# Side-chain replacements in a minibinder against a Campylobacterota thioredoxin

The surface covered on this Campylobacterota thioredoxin lay mostly along its C-terminal helices, where charged and polar side chains were mixed with aromatic ones, ending in a patch of phenylalanine and leucine. The binder was a helical miniprotein of 75 residues.

Target sequence: MELTDTNYEKIIKNNKIPVLIDFYSPTCGPCQMLIQLIDERLEKYGEENGVKVVKCNVSKNPKLASAFKIRSVPFTIAVLKDEKFKYPEIGLKHETYYFELIDKLSGKGSFFSRLFT

Starting binder: PMTEEDEKGVIEYLRRVVKLSPSPDDAYREIMRSFENNVGRPPSKEERKRVLRKAKRIAEKYNERELISVLSYML

Here is the predicted structure of the unmutated complex.
């Protein structure tokens, strides 16, 4: 799903579930790797866990790129209710990072606390 | 104390880390990164062993042969 300057309000401001945003550029190699992971795995995993995963082309969406002050891609950030932003991250992370992030956003992360303590 | 639901969540997590990591050493680093992300600081040497032992006990309880092998290598 693409986040755009025209649908931002519907997807982000009126969201009822957490949203994970991937800001990308078409000419960015690491971005294409994350886009592939989103398309093949993360979007479906998010849907199954009450998290919406969206992508935003910074070249086509200058208002969003400016509002989020995007200086490097890929850039990911989560949006919670009331436009509360969390977990800003620059660059491509290991695939497990993104699955773990979705787990935390969905409220399923309690086992992490118990495993690590 | 961990519930069965927590333990199954740990098993699903461990399977994913092992499957998506190119080697057991990479899987180890990802587990320790997850500790840091959730605890807010890197794990001590003793904490690393404690986490791995707990993970291994859970894997043994559910007869997860590959996880047992990989976790044993990390210890």
């Amino acid at each position: 799903m693409e986040l755009t300057d025209t649908n931002y309000e519907k997807i982000i401001k009126n969201n009822k579930i957490p949203v994970l945003i991937d800001f990308y550029s078409p000419t960015c190699g690491p971005c294409q790797m994350l886009i592939q992971l989103i398309d093949e795995r993360l979007e479906k995993y998010g849907e199954e866990n009450g998290v919406k995963v969206v992508k935003c082309n910074v070249s086509k969406n200058p208002k969003l790129a400016s509002a989020f002050k995007i200086r490097s891609v890929p850039f990911t950030i989560a949006v919670l209710k009331d436009e509360k932003f969390k977990y800003p991250e620059i660059g491509l992370k290991h695939e497990t990072y993104y699955f773990e992030l979705i787990d935390k956003l969905s409220g399923k992360g309690s086992f992490f606390s118990r495993l690590f303590t | 104390p961990m519930t069965e639901e927590d333990e199954k969540g740990v098993i699903e997590y461990l399977r994913r880390v092992v499957k998506l990591s190119p080697s057991p050493d990479d899987a180890y680093r990802e587990i320790m990164r997850s500790f840091e992300n959730n605890v807010g600081r890197p794990p001590s040497k003793e904490e690393r062993k404690r986490v791995l032992r707990k993970a291994k006990r859970i894997a043994e309880k559910y007869n997860e042969r590959e996880l047992i092998s990989v976790l044993s290598y990390m210890l």

All structures and all effects of sequence changes were predicted by computer, with nothing measured. Each variant was built from and compared with the reference, meaning the best design up to that point.

## R16E+I31F

Predicted binding was weaker with R16E in binder helix 1 and I31F in helix 2. R16 had rested against target F99 and formed a salt bridge with target D103, while I31 only grazed target F116. The variant could not be placed reliably, so its contacts were unknown. Glutamate may have been repelled by D103, but the two replacements could not be judged separately.

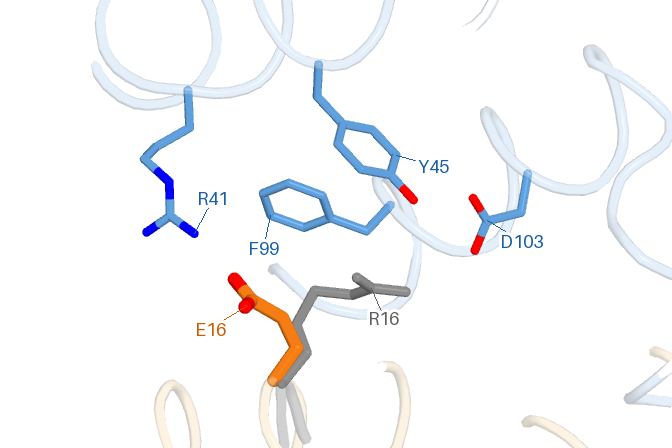
R16E overlaid on the earlier design's pose near target R41, Y45, F99 and D103, with the old side chain gray, the new one orange and target residues blue. In every panel, a dashed line is a polar contact in that particular model; a bond that most other predictions lack is treated as absent in the text.

## G9H

G9H, in helix 1, raised predicted affinity and was carried forward. Glycine had scarcely reached target F111, whereas histidine lay against both F111 and target K108. The added ring may have covered a little more surface in this design.

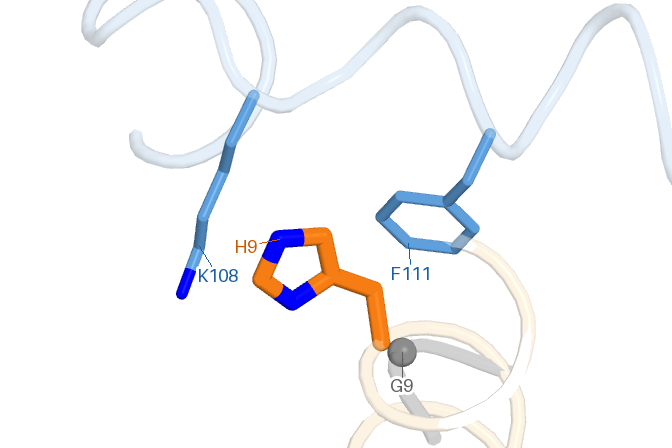
G9H beside target K108 and F111.

## Y13W+F35Y

Pairing Y13W in helix 1 with F35Y in helix 2 gave stronger predicted binding, and both joined the reference. Y13 had nestled among target F111, F112 and L115, and tryptophan kept those partners while also reaching F116. Binder position 35 touched target F116 with either ring. The larger indole plausibly fitted the hydrophobic patch better, although neither replacement was tested alone.

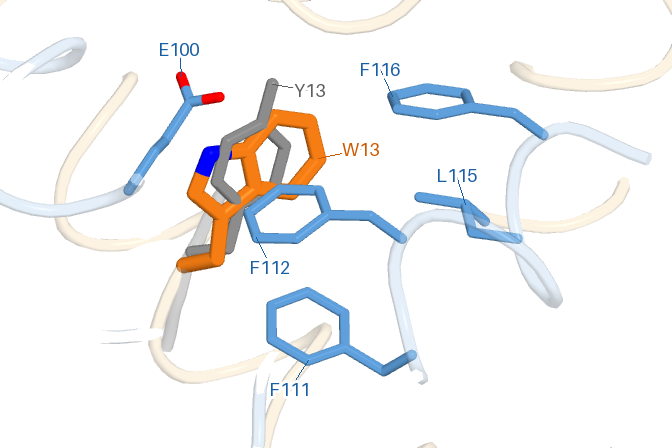
Y13W with target E100, F111, F112, L115 and F116.

## R16Q

Predicted affinity fell sharply with R16Q. In the current reference, this helix 1 arginine leaned on target Y45 and F99, and the glutamine variant yielded no trustworthy arrangement of the complex. Arginine's length or charge probably mattered, but the earlier salt bridge to target D103 was already absent, so its loss was no ready explanation.

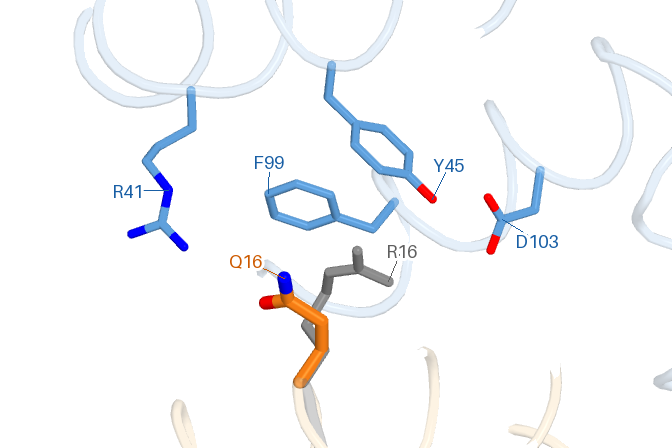
R16Q overlaid on the earlier design's pose near target R41, Y45, F99 and D103.

## E30D

The helix 2 replacement E30D weakened predicted binding. Glutamate had sat against target H94 and hydrogen-bonded to target T96, while aspartate, one carbon shorter, only brushed them. Hydrogen bonds appeared elsewhere, from binder W13 to target E100 and from binder N38 to target K104, but apparently did not make up for the lost reach.

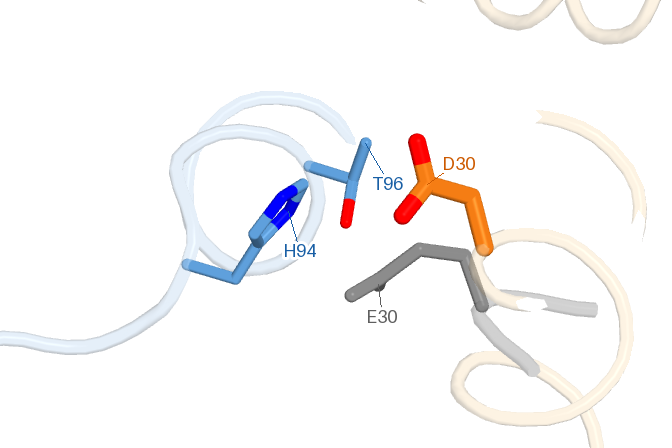
E30D next to target H94 and T96.

## N37F

With N37F in helix 2, predicted affinity rose, and the variant became the reference. Asparagine had made only glancing contact with target Y97. Phenylalanine settled against target Y87, Y97, E100 and K104, a site where tyrosine rings and the carbon stems of charged side chains could plausibly accommodate an aromatic group. Binder N38 also gained a hydrogen bond to target K104, while binder M2 lost contact with target L115.

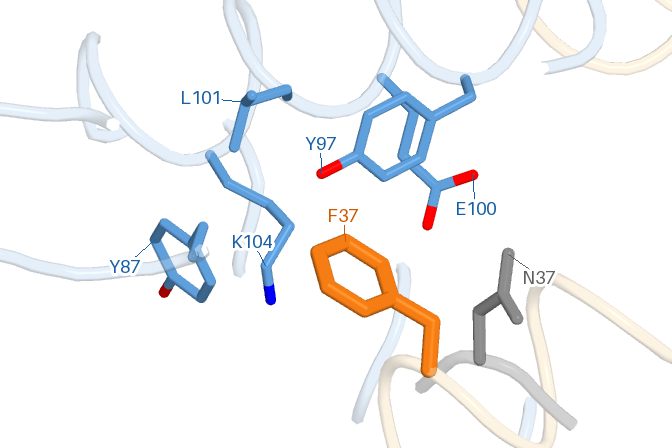
N37F among target Y87, Y97, E100, L101 and K104.

## W13R

W13R made predicted binding much weaker. The helix 1 tryptophan had spanned target F111, F112, L115 and F116. Arginine kept only F112 from that patch, instead touching target T96 and forming a salt bridge with D103. Binder D6 and V10 also lost target F111, and binder H9 lost target K108, while other binder residues picked up F112. This suggested a shifted interface in which an ion pair was a poor exchange for the ring.

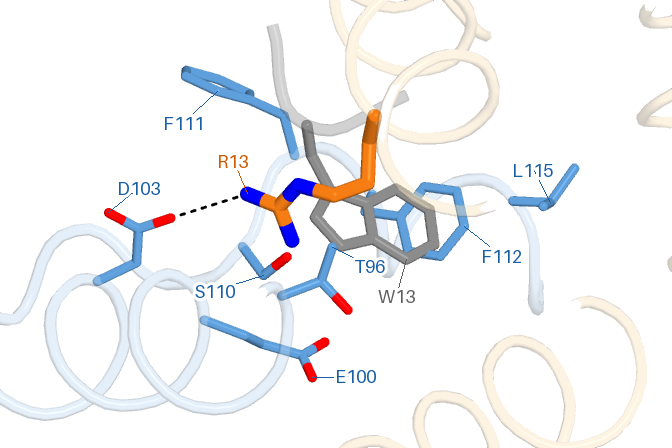
W13R with target T96, E100, D103, F111, F112 and L115.

## L20H+N38E

Predicted affinity dropped when L20H in helix 1 was combined with N38E in helix 2. L20 had touched target T96, whereas histidine hydrogen-bonded to target R41 and E95 and made a backbone hydrogen bond with H94. N38 had hydrogen-bonded to target E100 and K104. Glutamate formed a salt bridge with K104 and stayed against target F112 and F116, but lost the bond to E100. An amide can both donate and accept hydrogen bonds, which may have suited that oppositely charged pair better, though either replacement could have caused the drop.

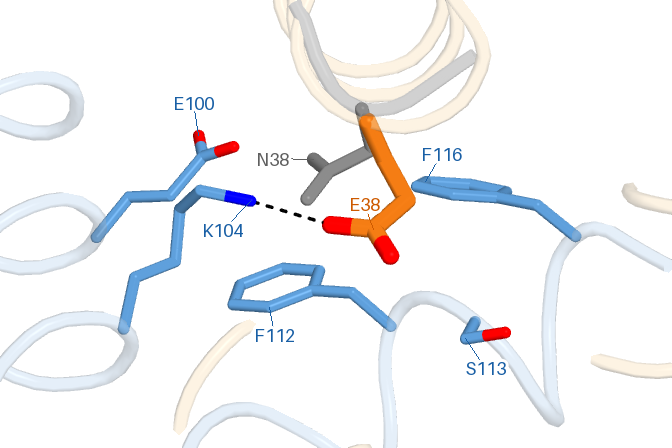
N38E near target E100, K104, F112, S113 and F116.

## N38R

N38R alone left predicted binding far weaker. Arginine kept the contacts with target F112 and F116 and formed a salt bridge with E100, but put its positive charge close to target K104, formerly a hydrogen-bond partner. The small, neutral asparagine seemed able to satisfy both neighbors in a way that neither charged side chain could.

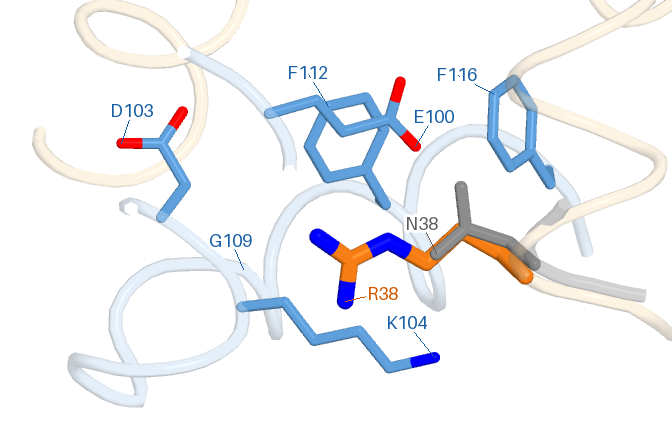
N38R near target E100, D103, K104, G109, F112 and F116.

## W13V

A large fall in predicted affinity followed W13V. Of the target patch that tryptophan had covered, valine reached only F112. As with arginine, binder D6 and V10 came away from target F111, and binder H9 from target K108. Hydrophobicity alone was apparently insufficient at a position that seemed to need a broad ring.

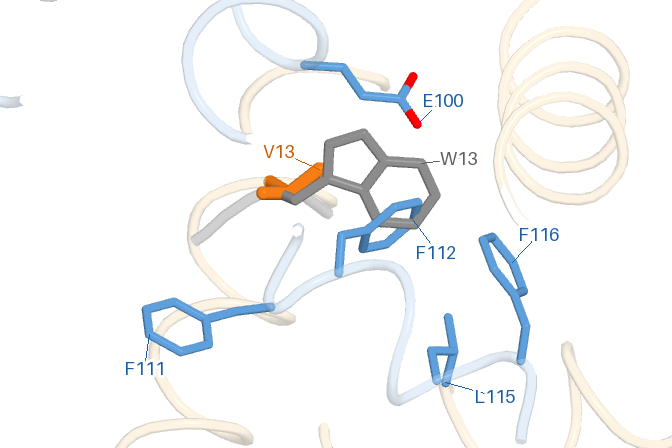
W13V with target E100, F111, F112, L115 and F116.

## P1A+L20V

Together, P1A in the N-terminal loop and L20V in helix 1 lowered predicted affinity. Both proline and alanine merely skimmed target R114. At binder position 20, valine exchanged leucine's contact with target T96 for H94 and E95. The shorter, beta-branched side chain may have fitted less well, but an effect of P1A could not be excluded.

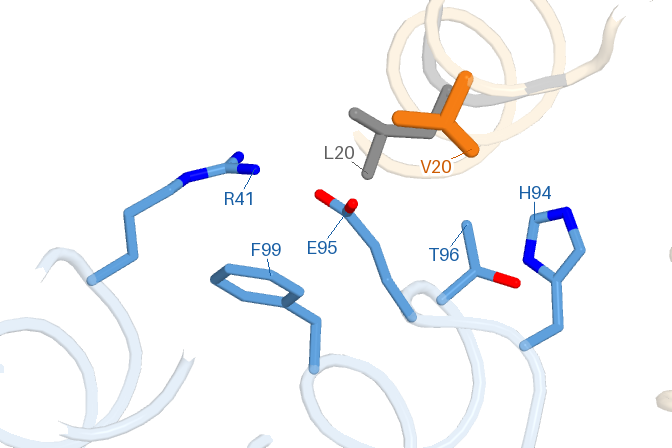
L20V beside target R41, H94, E95, T96 and F99.

## F37K

Predicted binding weakened greatly with F37K in helix 2. Lysine found a salt bridge with target E89 but gave up the ring's contacts with target Y87, Y97, E100 and K104. Binder E30 also stopped packing against target T96. The ion pair was probably worth less than the surface that phenylalanine had buried.

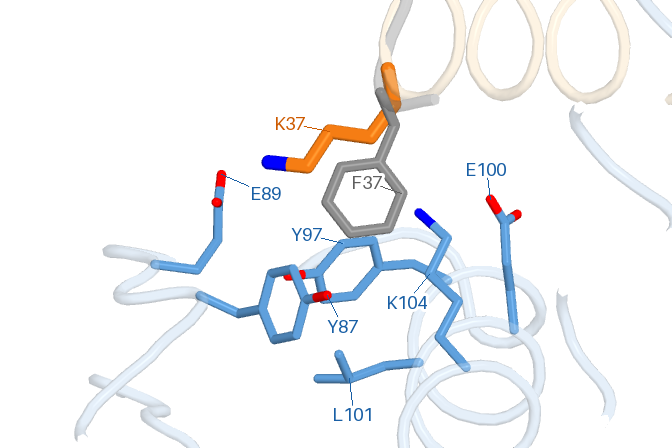
F37K among target Y87, E89, Y97, E100, L101 and K104.

## D26E

D26E, in helix 2, left predicted affinity essentially unchanged and was not kept. Aspartate had hydrogen-bonded to target H94, and glutamate rested against the same histidine instead. Either interaction seemed to serve about equally well.

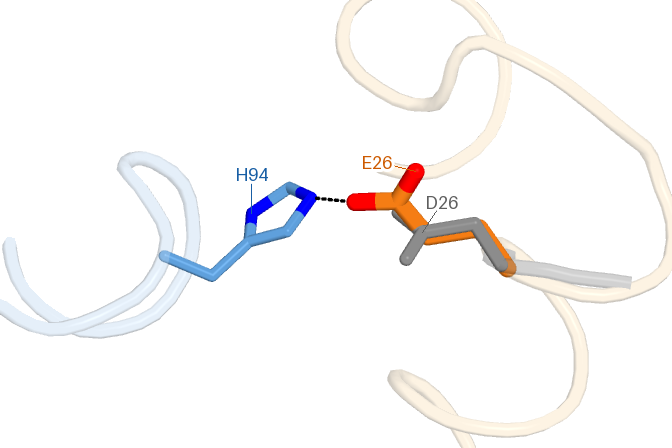
D26E beside target H94.

## H9G

Reverting to glycine with H9G made little difference to predicted binding, so H9 stayed in the reference. The contact with target K108 disappeared and that with target F111 became marginal. The contacts did not explain why histidine had helped earlier, though the replacements adopted since may have made it dispensable.

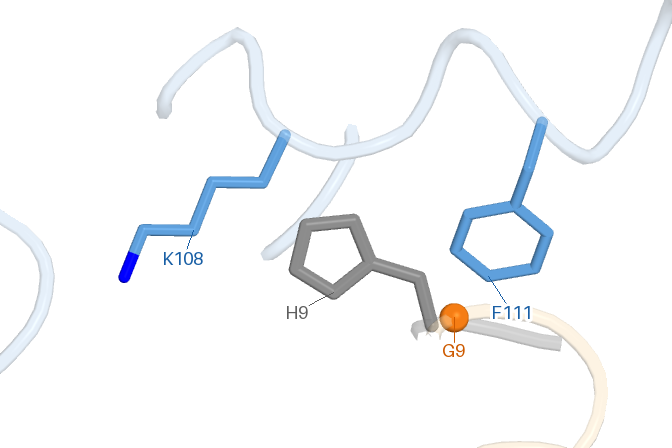
H9G beside target K108 and F111.

## S34V+F37K

The helix 2 pair S34V+F37K sent predicted affinity steeply down. Valine touched target E100, F112 and F116 but could not keep serine's hydrogen bond to E100. Lysine left phenylalanine's site by target Y87 and Y97 and this time found no lasting partner. Among other shifts, binder W13 lost target F116 and binder R33 lost target Y97. Because F37K had been very damaging alone, the effect of S34V remained unclear.

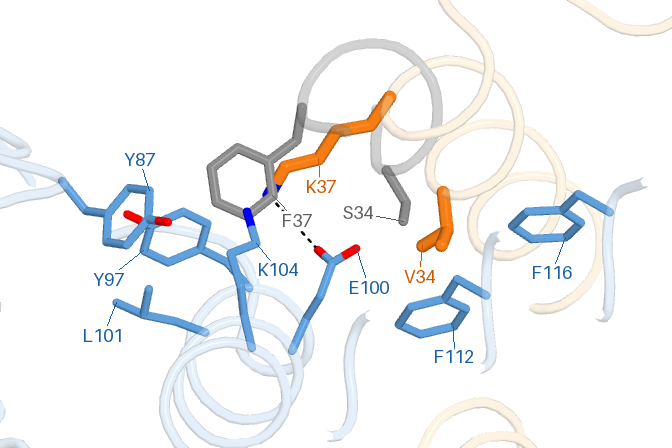
S34V+F37K with target Y87, Y97, E100, L101, K104, F112 and F116.

## R16T+L20I

Much weaker predicted binding resulted from R16T+L20I in helix 1. Threonine touched target T96 where arginine had reached F99, and isoleucine met target H94 and E95 in place of leucine's T96. Further along, binder H9 lost target K108, binder W13 lost target F111, and binder N38 lost its hydrogen bond to target K104. Two beta-branched residues may have altered how the helix sat. Removing arginine was a plausible cause given R16Q, but it was not isolated here.

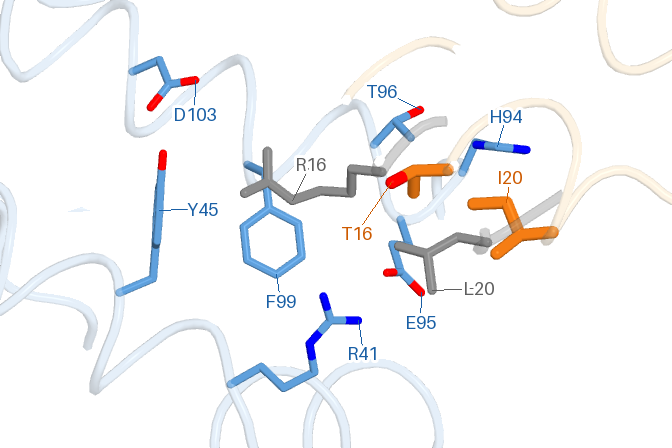
R16T+L20I near target R41, Y45, H94, E95, T96, F99 and D103.

## G9H+Y13W+F35Y+N37F

The best design carried G9H+Y13W+F35Y+N37F. Its predicted binding was far stronger than that of the starting binder, and its interface was modelled with confidence.

Final binder: PMTEEDEKHVIEWLRRVVKLSPSPDDAYREIMRSYEFNVGRPPSKEERKRVLRKAKRIAEKYNERELISVLSYML

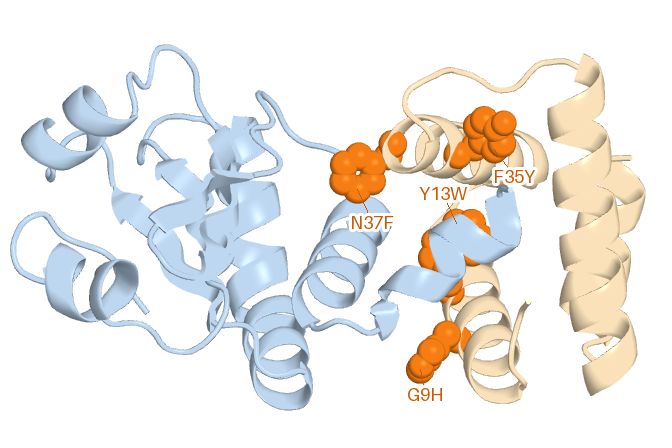
The whole final complex, with the target pale blue, the binder pale orange and the side chains changed by G9H+Y13W+F35Y+N37F as orange spheres.

## What the predictions favored on this target

The predictions favored two aromatic anchors on the binder: tryptophan at position 13 across target F111, F112, L115 and F116, and phenylalanine at position 37 against target Y87, Y97, E100 and K104. Around them, they favored arginine at 16 near target F99, glutamate at 30 with the reach for target H94 and T96, and neutral asparagine at 38 between target E100 and K104.

Support for binder L20, S34 and Y35 was less direct, since each was changed only in combination. Binder position 9 ultimately tolerated histidine or glycine, and position 26 either acid.

The changes to avoid were shortening binder positions 13, 16 or 30 and putting charge at 13, 37 or 38. New salt bridges appeared at each of those last three positions, yet predicted affinity fell in every such variant.